Biochemist: The target is a carrier domain-containing protein from Burkholderiaceae: MSLSMNNKGIESKVIEIVARTFDVDQSEITMDTIAADVDGWDSLAHATLVIRLEKNFNTTLDLKKASAAQSLGDIVSLIEASIK

The starting antibody Fv, numbered sequentially along each chain, is: VH: DVQLQESGPSLVKPSQTLSLTCSVTGDSITSDELSWIRKFPGNRLEYMGYVFYNGYKGYNPSLKSRISITRDTSKNQYYLDLNSVTTEDTATYYCANENPEYWGQGTLVTVSA VL: DIVLTQSPATLSVTPGNSVSLSCRASQSVDGFLHWYQQKSHESPRLLIKYAKTLQSGIPSRFSGSGSGTDFTLSINSVETEDFGMYFCQQGLLLPYTFGGGTKLEIK

Co-folded model of the target and the binder:
């Protein structure tokens, strides 16, 4: 059974975008990361992050699901669904 | 429309630091980052790195020990410093917005004794 | 680093004919594959973003296809202004990388 080594491309890209948006080390970010773990990730910054993700992935995210996302893994799942 | 213009010396001696400036004019509401890319003789392109508007940087690992990309928001200028150059750093250097999307015209830098 | 292999290295074509340029990635880049044109003495010009998205101002005779590891730039009915170098670039993982290019030249 192949571990999803190539699936990590999207995760790595999202981690990079989050890291640069909030100016934090990528090593501090995982799929379980929540907004409370990251300084400056309030509701306004969350909206900014969603716009950056849409731009960087050339996609449109479901705004209701994006605002309800609780972890970075949830956001990654939304992105994966939107580009399929 | 956004316009980018590279400037700096066209000749640098080995072991010195190559220093270039990118001047950005025009308005791009969505432009959050500035990248440096170089094109070697023989048409090989190399992505060097970027700086994000808040100062966050992403560098090509092959250059990480020698490269610095910085910005001056008050002047809309971005800077590339590449330390300890050799003749293998001879290339045309471009700055570009985004990933990249809008490119400057490029500036040829020759590293020669 | 993700290696992008472009083929052919040189493509000779008579204006009016159609061509396809290939870009193959050493690992999946999903849809993060962009195409640039660079004519002599000019800077690169973005043609196609995200494998398939034609950029504003680019003629509709250009199109992109593919996903994962195999990508194609197609030019339907090549015009004399289309001759030059074409590069693919992956934007998924840093360092972003470029292919070695395909030179499109008049036959």
């Amino acid at each position: 059974m192949s571990l999803s080594m190539n699936n990590k491309g999207i995760e790595s890209k999202v981690i990079e975008i989050v890291a640069r948006t909030f100016d934090v080390d990528q090593s501090e970010i995982t799929m379980d990361t929540i907004a409370a773990d990251v300084d400056g990730w309030d509701s306004l910054a969350h909206a900014t992050l969603v716009i950056r993700l849409e731009k960087n992935f050339n996609t449109t995210l479901d705004l209701k699901k994006a605002s309800a996302a609780q972890s970075l893994g949830d956001i990654v799942s939304l992105i994966e669904a939107s580009i399929k | 429309d956004v316009q980018l213009q590279e400037s700096g010396p066209s000749l640098v001696k080995p072991s010195q630091t190559l220093s270039l400036t990118c001047s950005v004019t025009g308005d791009s509401i969505t432009s959050d980052e500035l990248s440096w890319i170089r094109k070697f003789p023989g048409n090989r392109l190399e992505y060097m790195g970027y700086v994000f508007y808040n100062g966050y940087k992403g560098y090509n690992p092959s250059l990480k020990s020698r490269i610095s990309i910085t910005r001056d928001t008050s002047k809309n200028q971005y800077y590339l410093d590449l330390n300890s150059v050799t003749t293998e750093d001879t290339a045309t250097y471009y700055c570009a917005n985004e990933n990249p999307e809008y490119w400057g015209q490029g500036t040829l830098v020759t590293v020669s004794a | 680093d993700i290696v992008l292999t472009q083929s052919p290295a040189t493509l000779s074509v008579t204006p009016g004919n159609s061509v396809s340029l290939s870009c193959r990635a050493s690992q999946s880049v999903d849809g993060f594959l962009h195409w640039y044109q660079q004519k002599s003495h000019e800077s690169p010009r973005l043609l196609i973003k995200y494998a398939k998205t034609l950029q504003s101002g680019i003629p509709s005779r250009f199109s992109g296809s593919g996903s994962g590891t195999d990508f194609t730039l197609s030019i339907n009915s090549v015009e004399t202004e289309d001759f030059g170098m074409y590069f693919c670039q992956q934007g998924l993982l840093l360092p972003y990388t470029f292919g070695g290019g395909t030179k499109l030249e008049i036959k």

Structural biologist: The structures and the effect of every change are inferred from computational predictions rather than measured.

Biochemist: The first round is VH Y56D/VL Y96P. VH Y56 lies against target A19 and R20 and hydrogen-bonds to Q26, while VL Y96 hydrogen-bonds to target K13. How should this variant rank against the start?

Structural biologist: Far below it in predicted binding, with no reliable placement on the target. Two aromatic contacts go at once, and proline may distort its loop, but this round cannot divide the blame.

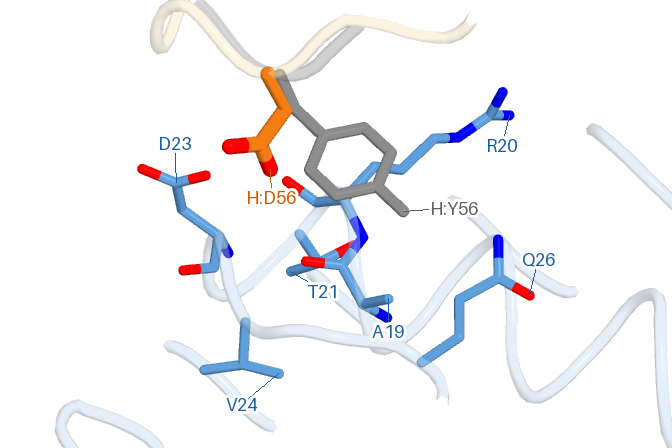
VH Y56D is overlaid on the earlier pose near target A19, R20 and Q26, with the old side chain gray, the new one orange and target residues blue. Each close-up shows one of several predicted models, with close polar atoms joined by dashes; only those that persist from model to model count as bonds in the text.

Biochemist: VL Y96Q alone replaces the tyrosine bonded to target K13. Is that a stronger binder?

Structural biologist: No, it is predicted to be about equivalent, so the start remains the current lead. Glutamine makes no lasting contact, VL Y50 stops resting on target N56, and VL T53 loses its bond to target N58. The tyrosine's hydrogen bond appears dispensable.

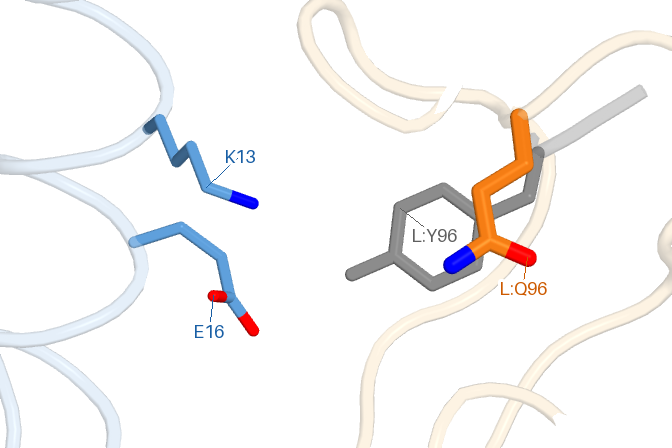
VL Y96Q is shown with target K13 and E16.

Biochemist: VH Y56R replaces the ring lying on target A19 and R20. Does it retain less affinity?

Structural biologist: Yes, it is expected to retain less, and the complex becomes uncertain. Arginine probably fits that surface poorly and brings a positive charge close to target R20.

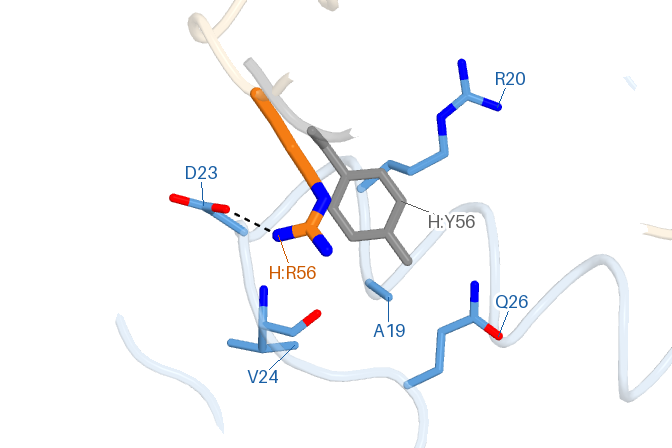
VH Y56R is shown with target A19, R20 and Q26.

Biochemist: In CDR-L3, VL L94 only grazes target E16. Tighter or looser binding after VL L94T?

Structural biologist: Tighter, by prediction, and this becomes the current lead. Threonine sits against target E16 and hydrogen-bonds to it. A hydroxyl likely suits that carboxylate better than leucine's hydrocarbon does. The gain comes even though VL contacts with target I10, N56 and N58 drop away.

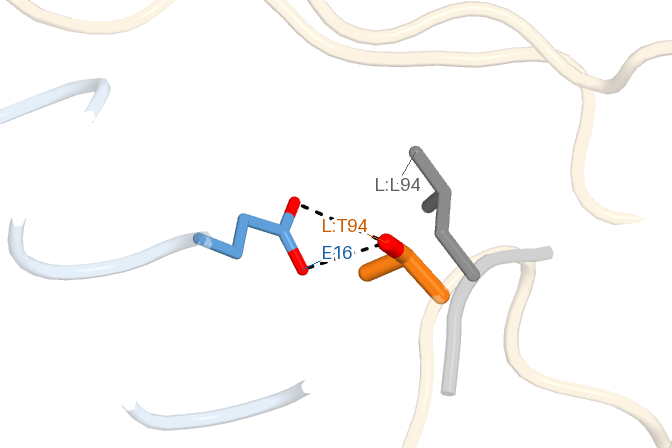
VL L94T is shown beside target E16.

Biochemist: VH Y50, in CDR-H2, also hydrogen-bonds to target E16. Where does VH Y50D rank against the current lead?

Structural biologist: Far below in modelled binding, and no trustworthy arrangement emerges. Aspartate removes the hydrogen-bond donor and probably faces repulsion from target E16.

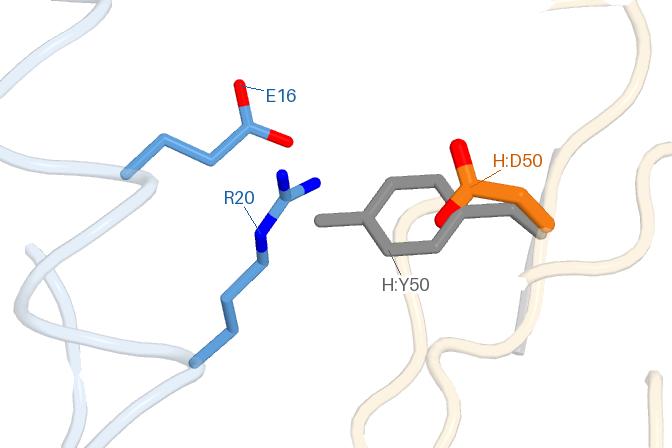
VH Y50D is overlaid on the earlier pose near target E16 and R20.

Biochemist: VH Y56Q/VL L92H replaces the tyrosine contacting target A19, R20 and Q26, and the CDR-L3 leucine resting on target G9. Is this a stronger binder?

Structural biologist: No, it is computed to be much weaker, with no dependable binding geometry. Both changes put polar groups where there was close packing, so either could be responsible.

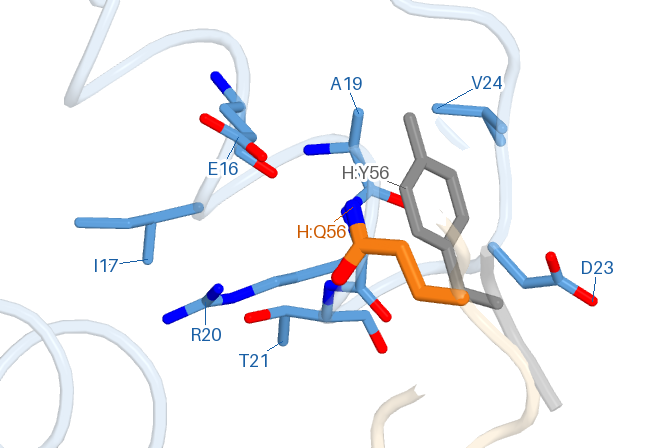
VH Y56Q is overlaid on the earlier pose near target A19 and R20.

Biochemist: Next is VH G58N/VL L93N. VH G58, in CDR-H2, has no stable contact, and VL L93 lies against target G9. Does the pair retain less affinity?

Structural biologist: No, it is predicted to hold more, and both changes join the current lead. VH N58 hydrogen-bonds to target E16. VL N93 stays against target G9 and adds a bond to its backbone. VH Y50 also gains packing with target E16 and a bond to R20. The amides plausibly satisfy exposed polar groups, though neither change can be credited alone.

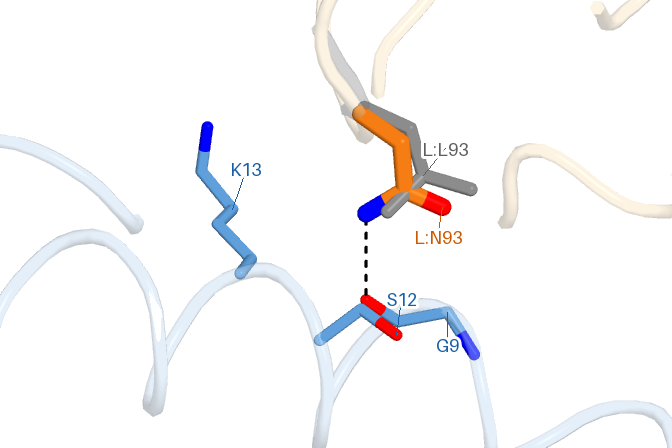
VL L93N is shown with target G9, S12 and K13.

Biochemist: VL S28, in CDR-L1, just brushes target N6. Tighter or looser after VL S28G?

Structural biologist: Looser, in the prediction. Glycine has no steady partner, and both VH N58 and VL T94 lose their bonds to target E16, although VL gains contacts with target I10, K13 and N56. A more flexible loop may let the interface shift.

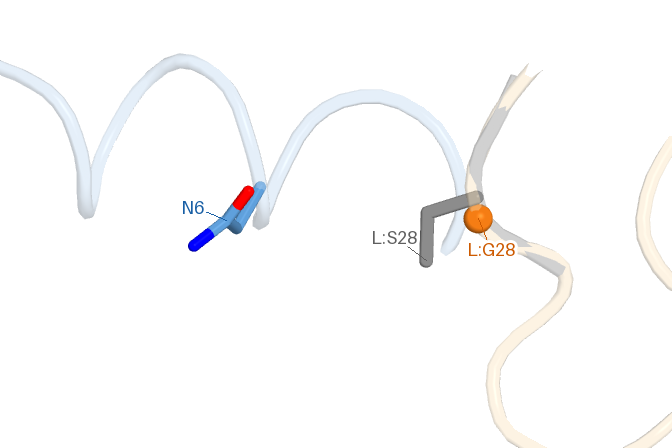
VL S28G is shown near target N6.

Biochemist: VH F52, in CDR-H2, presses against target R20 and R52, and VL N93 bonds to the backbone of target G9. How should VH F52Y/VL N93K rank?

Structural biologist: Far below the current lead in computed binding. Tyrosine keeps the packing and adds a hydrogen bond to target R52, but lysine leaves target G9 and merely skims S12. Two bonds to target E16 disappear, while others form to K13, K55 and N56. The losses at target G9 and E16 may outweigh the gains, but the two changes are not separated.

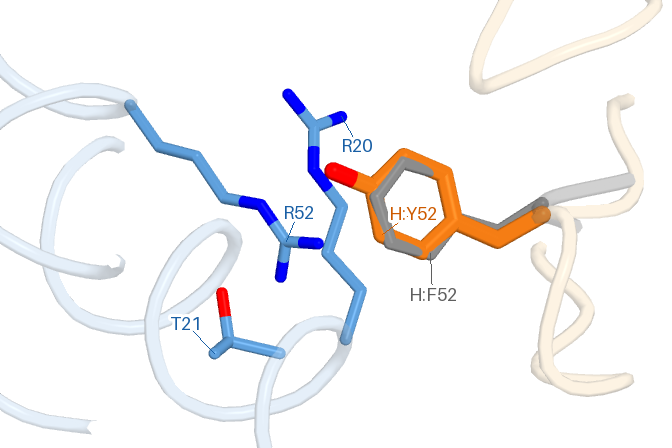
VH F52Y is shown with target R20, T21 and R52.

Biochemist: VH F52Y/Y56R alters two rings that both lie against target R20. Is it a stronger binder?

Structural biologist: No, it is expected to be far weaker, and its position on the target is unresolved. The arginine already hurt on its own, so it is the likelier cause, while the tyrosine's share is unknown.

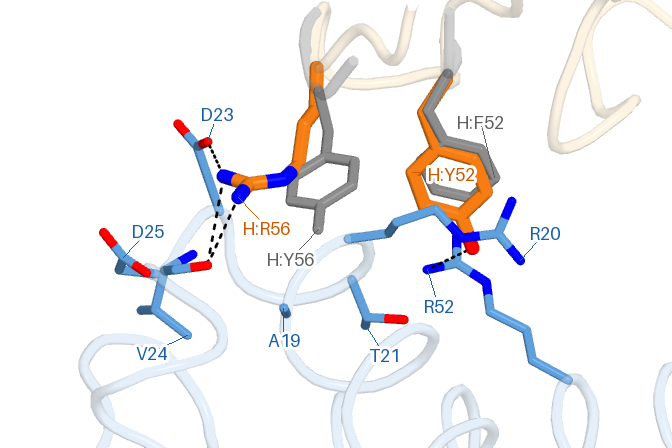
VH F52Y/Y56R is shown with target A19, R20 and R52.

Biochemist: VH E33, in CDR-H1, forms a salt bridge with target R20. Does VH E33D retain less affinity?

Structural biologist: Yes, far less by prediction, with no well-defined complex. Aspartate keeps the charge but is one carbon shorter, which suggests that the salt bridge needs glutamate's reach.

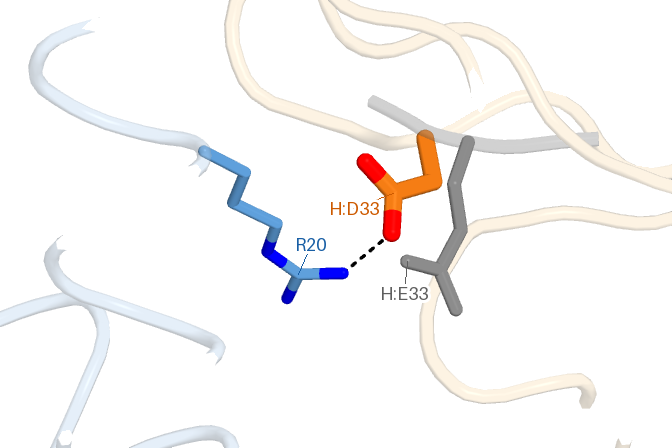
VH E33D is shown with target R20.

Biochemist: In the same loop, VH S31 makes no consistent target contact. Tighter or looser after VH S31P?

Structural biologist: Looser, as modelled. Proline makes none either, yet VH N58 and VL T94 lose their bonds to target E16, while VL Y50 gains one to the backbone of target K55. Local contacts don't explain this; a constrained backbone might shift how the antibody sits.

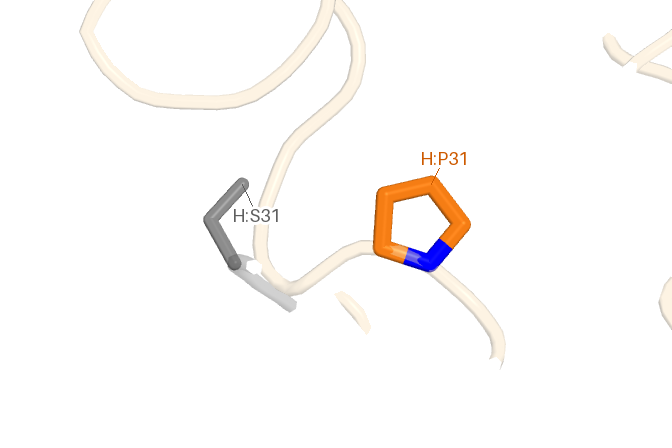
VH S31P is shown with the old binder overlaid on the new pose and no target residue close enough to draw.

Biochemist: Now VH Y56Q comes alone, replacing the ring that contacts target A19, R20 and Q26. Where does it rank?

Structural biologist: Far below the current lead in predicted binding, without a credible docked structure. Glutamine can hydrogen-bond and carries no charge, so the missing ingredient is probably the ring's broad surface and reach.

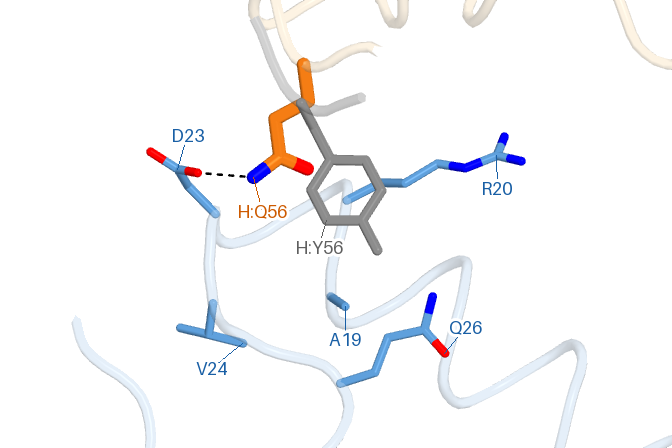
VH Y56Q is shown with target A19, R20 and Q26.

Biochemist: In the current lead, VL Y96 has only a glancing contact with target K13. Is VL Y96K a stronger binder?

Structural biologist: No, it is predicted to be weaker. Lysine finds no stable partner, VL N93 leaves target G9, and VL T94 loses its packing with target E16, though VH Y53 now meets target R52. Since glutamine was tolerated here earlier, the likely trouble is positive charge near target K13.

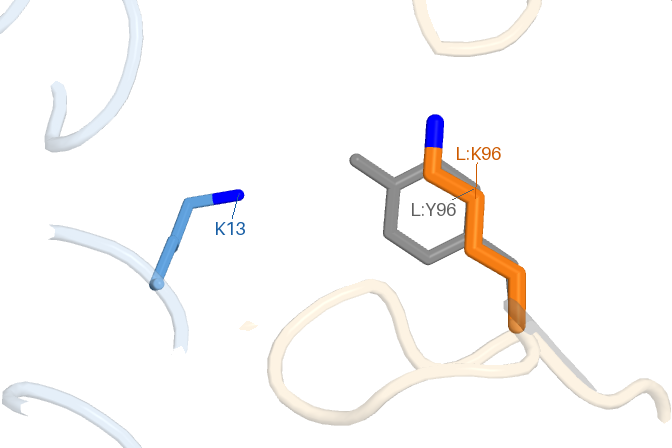
VL Y96K is shown with target K13.

Biochemist: VH Y50 now lies against target E16 and R20 and hydrogen-bonds to both. Does VH Y50E retain less affinity?

Structural biologist: Yes, its expected affinity is much lower, and no clear binding mode remains. Glutamate fares as aspartate did despite its extra length, which suggests an acid beside target E16 cannot replace the ring and hydroxyl.

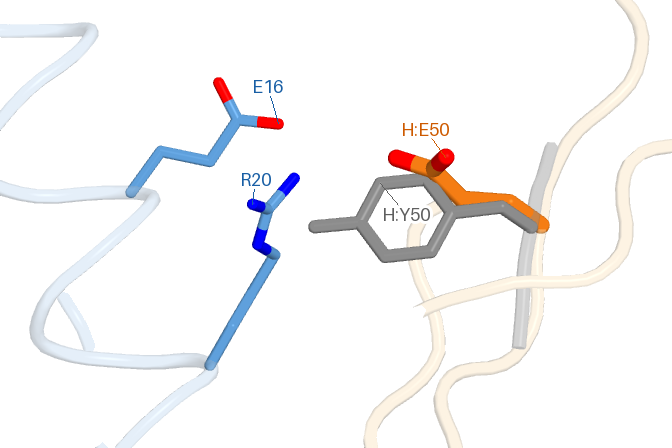
VH Y50E is shown with target E16 and R20.

Biochemist: VL D30, in CDR-L1, hardly reaches target I10. Tighter or looser after VL D30F?

Structural biologist: Tighter, according to the prediction, and the change joins the current lead. Phenylalanine settles against target I10 and I83. The ring likely covers a hydrophobic patch that a charged aspartate could not use.

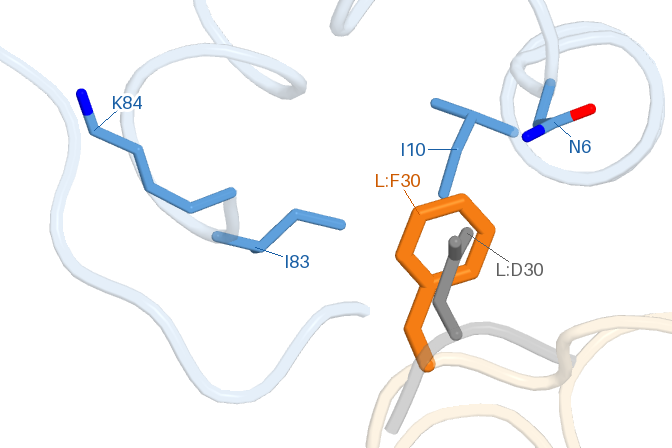
VL D30F is shown with target N6, I10, I83 and K84.

Biochemist: On this background, VH Y56 still contacts target A19, R20 and Q26. How should VH Y56R rank here?

Structural biologist: Far below the current lead in modelled binding, again without a settled placement. The added hydrophobic contact in VL apparently cannot make up for losing this tyrosine.

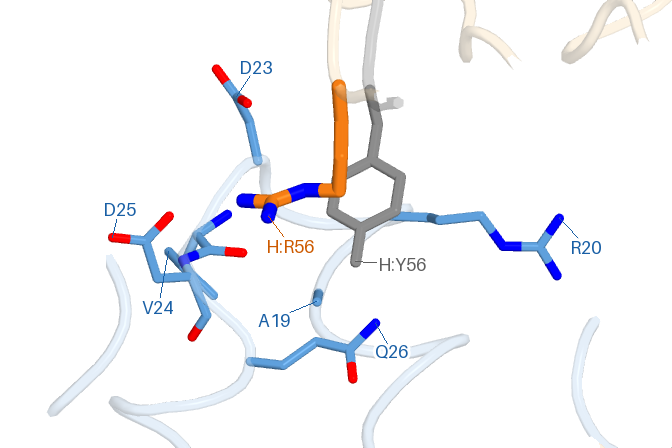
VH Y56R is shown with target A19, R20, D23 and Q26.

Biochemist: VL L92 rests on target G9, and its backbone hydrogen-bonds to target K13. Is VL L92W a stronger binder?

Structural biologist: No, it is computed to be much weaker, and the structure is too uncertain to assign contacts. Tryptophan may be too bulky where the loop approaches the target helix so closely.

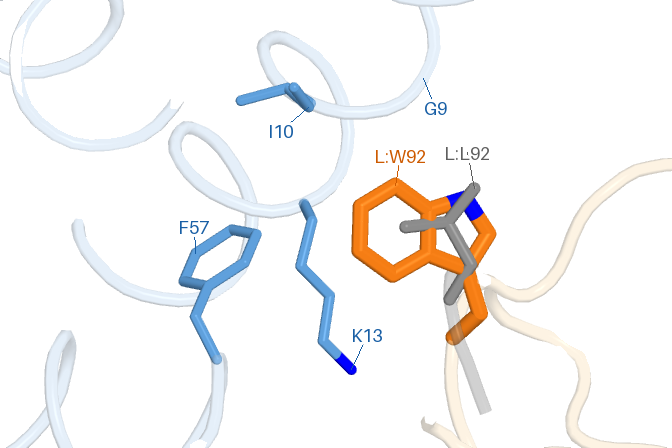
VL L92W is shown with target G9, I10, K13 and F57.

Biochemist: Which design is best overall?

Structural biologist: The one carrying VH G58N and VL D30F/L93N/L94T. It has a confidently modelled interface and is predicted to bind far better than the start. Its sequence is: VH: DVQLQESGPSLVKPSQTLSLTCSVTGDSITSDELSWIRKFPGNRLEYMGYVFYNGYKNYNPSLKSRISITRDTSKNQYYLDLNSVTTEDTATYYCANENPEYWGQGTLVTVSA VL: DIVLTQSPATLSVTPGNSVSLSCRASQSVFGFLHWYQQKSHESPRLLIKYAKTLQSGIPSRFSGSGSGTDFTLSINSVETEDFGMYFCQQGLNTPYTFGGGTKLEIK

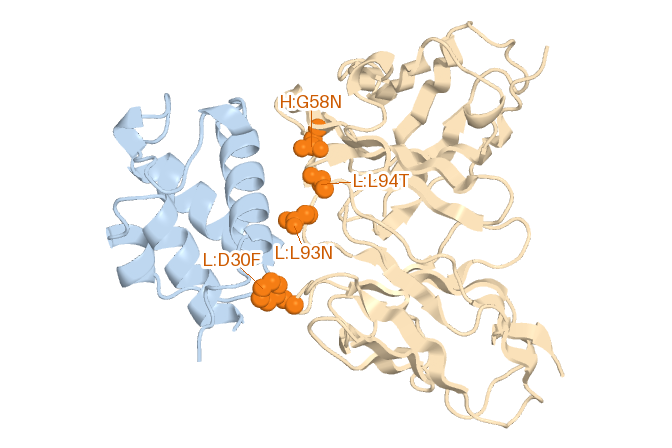
The final complex is shown with the target pale blue, the binder pale orange and side chains that differ from the start as orange spheres.

Biochemist: So what does this target want from a binder?

Structural biologist: The predictions favor surrounding target R20 with aromatic rings at VH 50, 52 and 56, plus a full-length glutamate at VH 33. Target E16 suits neutral hydrogen-bond donors, here VH Y50, VH N58 and VL T94. Along target G9 and K13, they favor leucine at VL 92, with the loop's backbone close enough to hydrogen-bond, and probably asparagine at VL 93. A hydrophobic ring at VL 30 suits target I10 and I83. VH D32 and E98 pair with target K55, and VL F32 lies on target K13 and F57, though no round tests those positions.

The predictions disfavor replacing VH Y56, shortening VH E33, and placing an acid at VH 50, lysine at VL 96 or tryptophan at VL 92. They also argue against glycine at VL 28 and proline at VH 31, where a change with little direct contact still appears to disturb the bonds to target E16.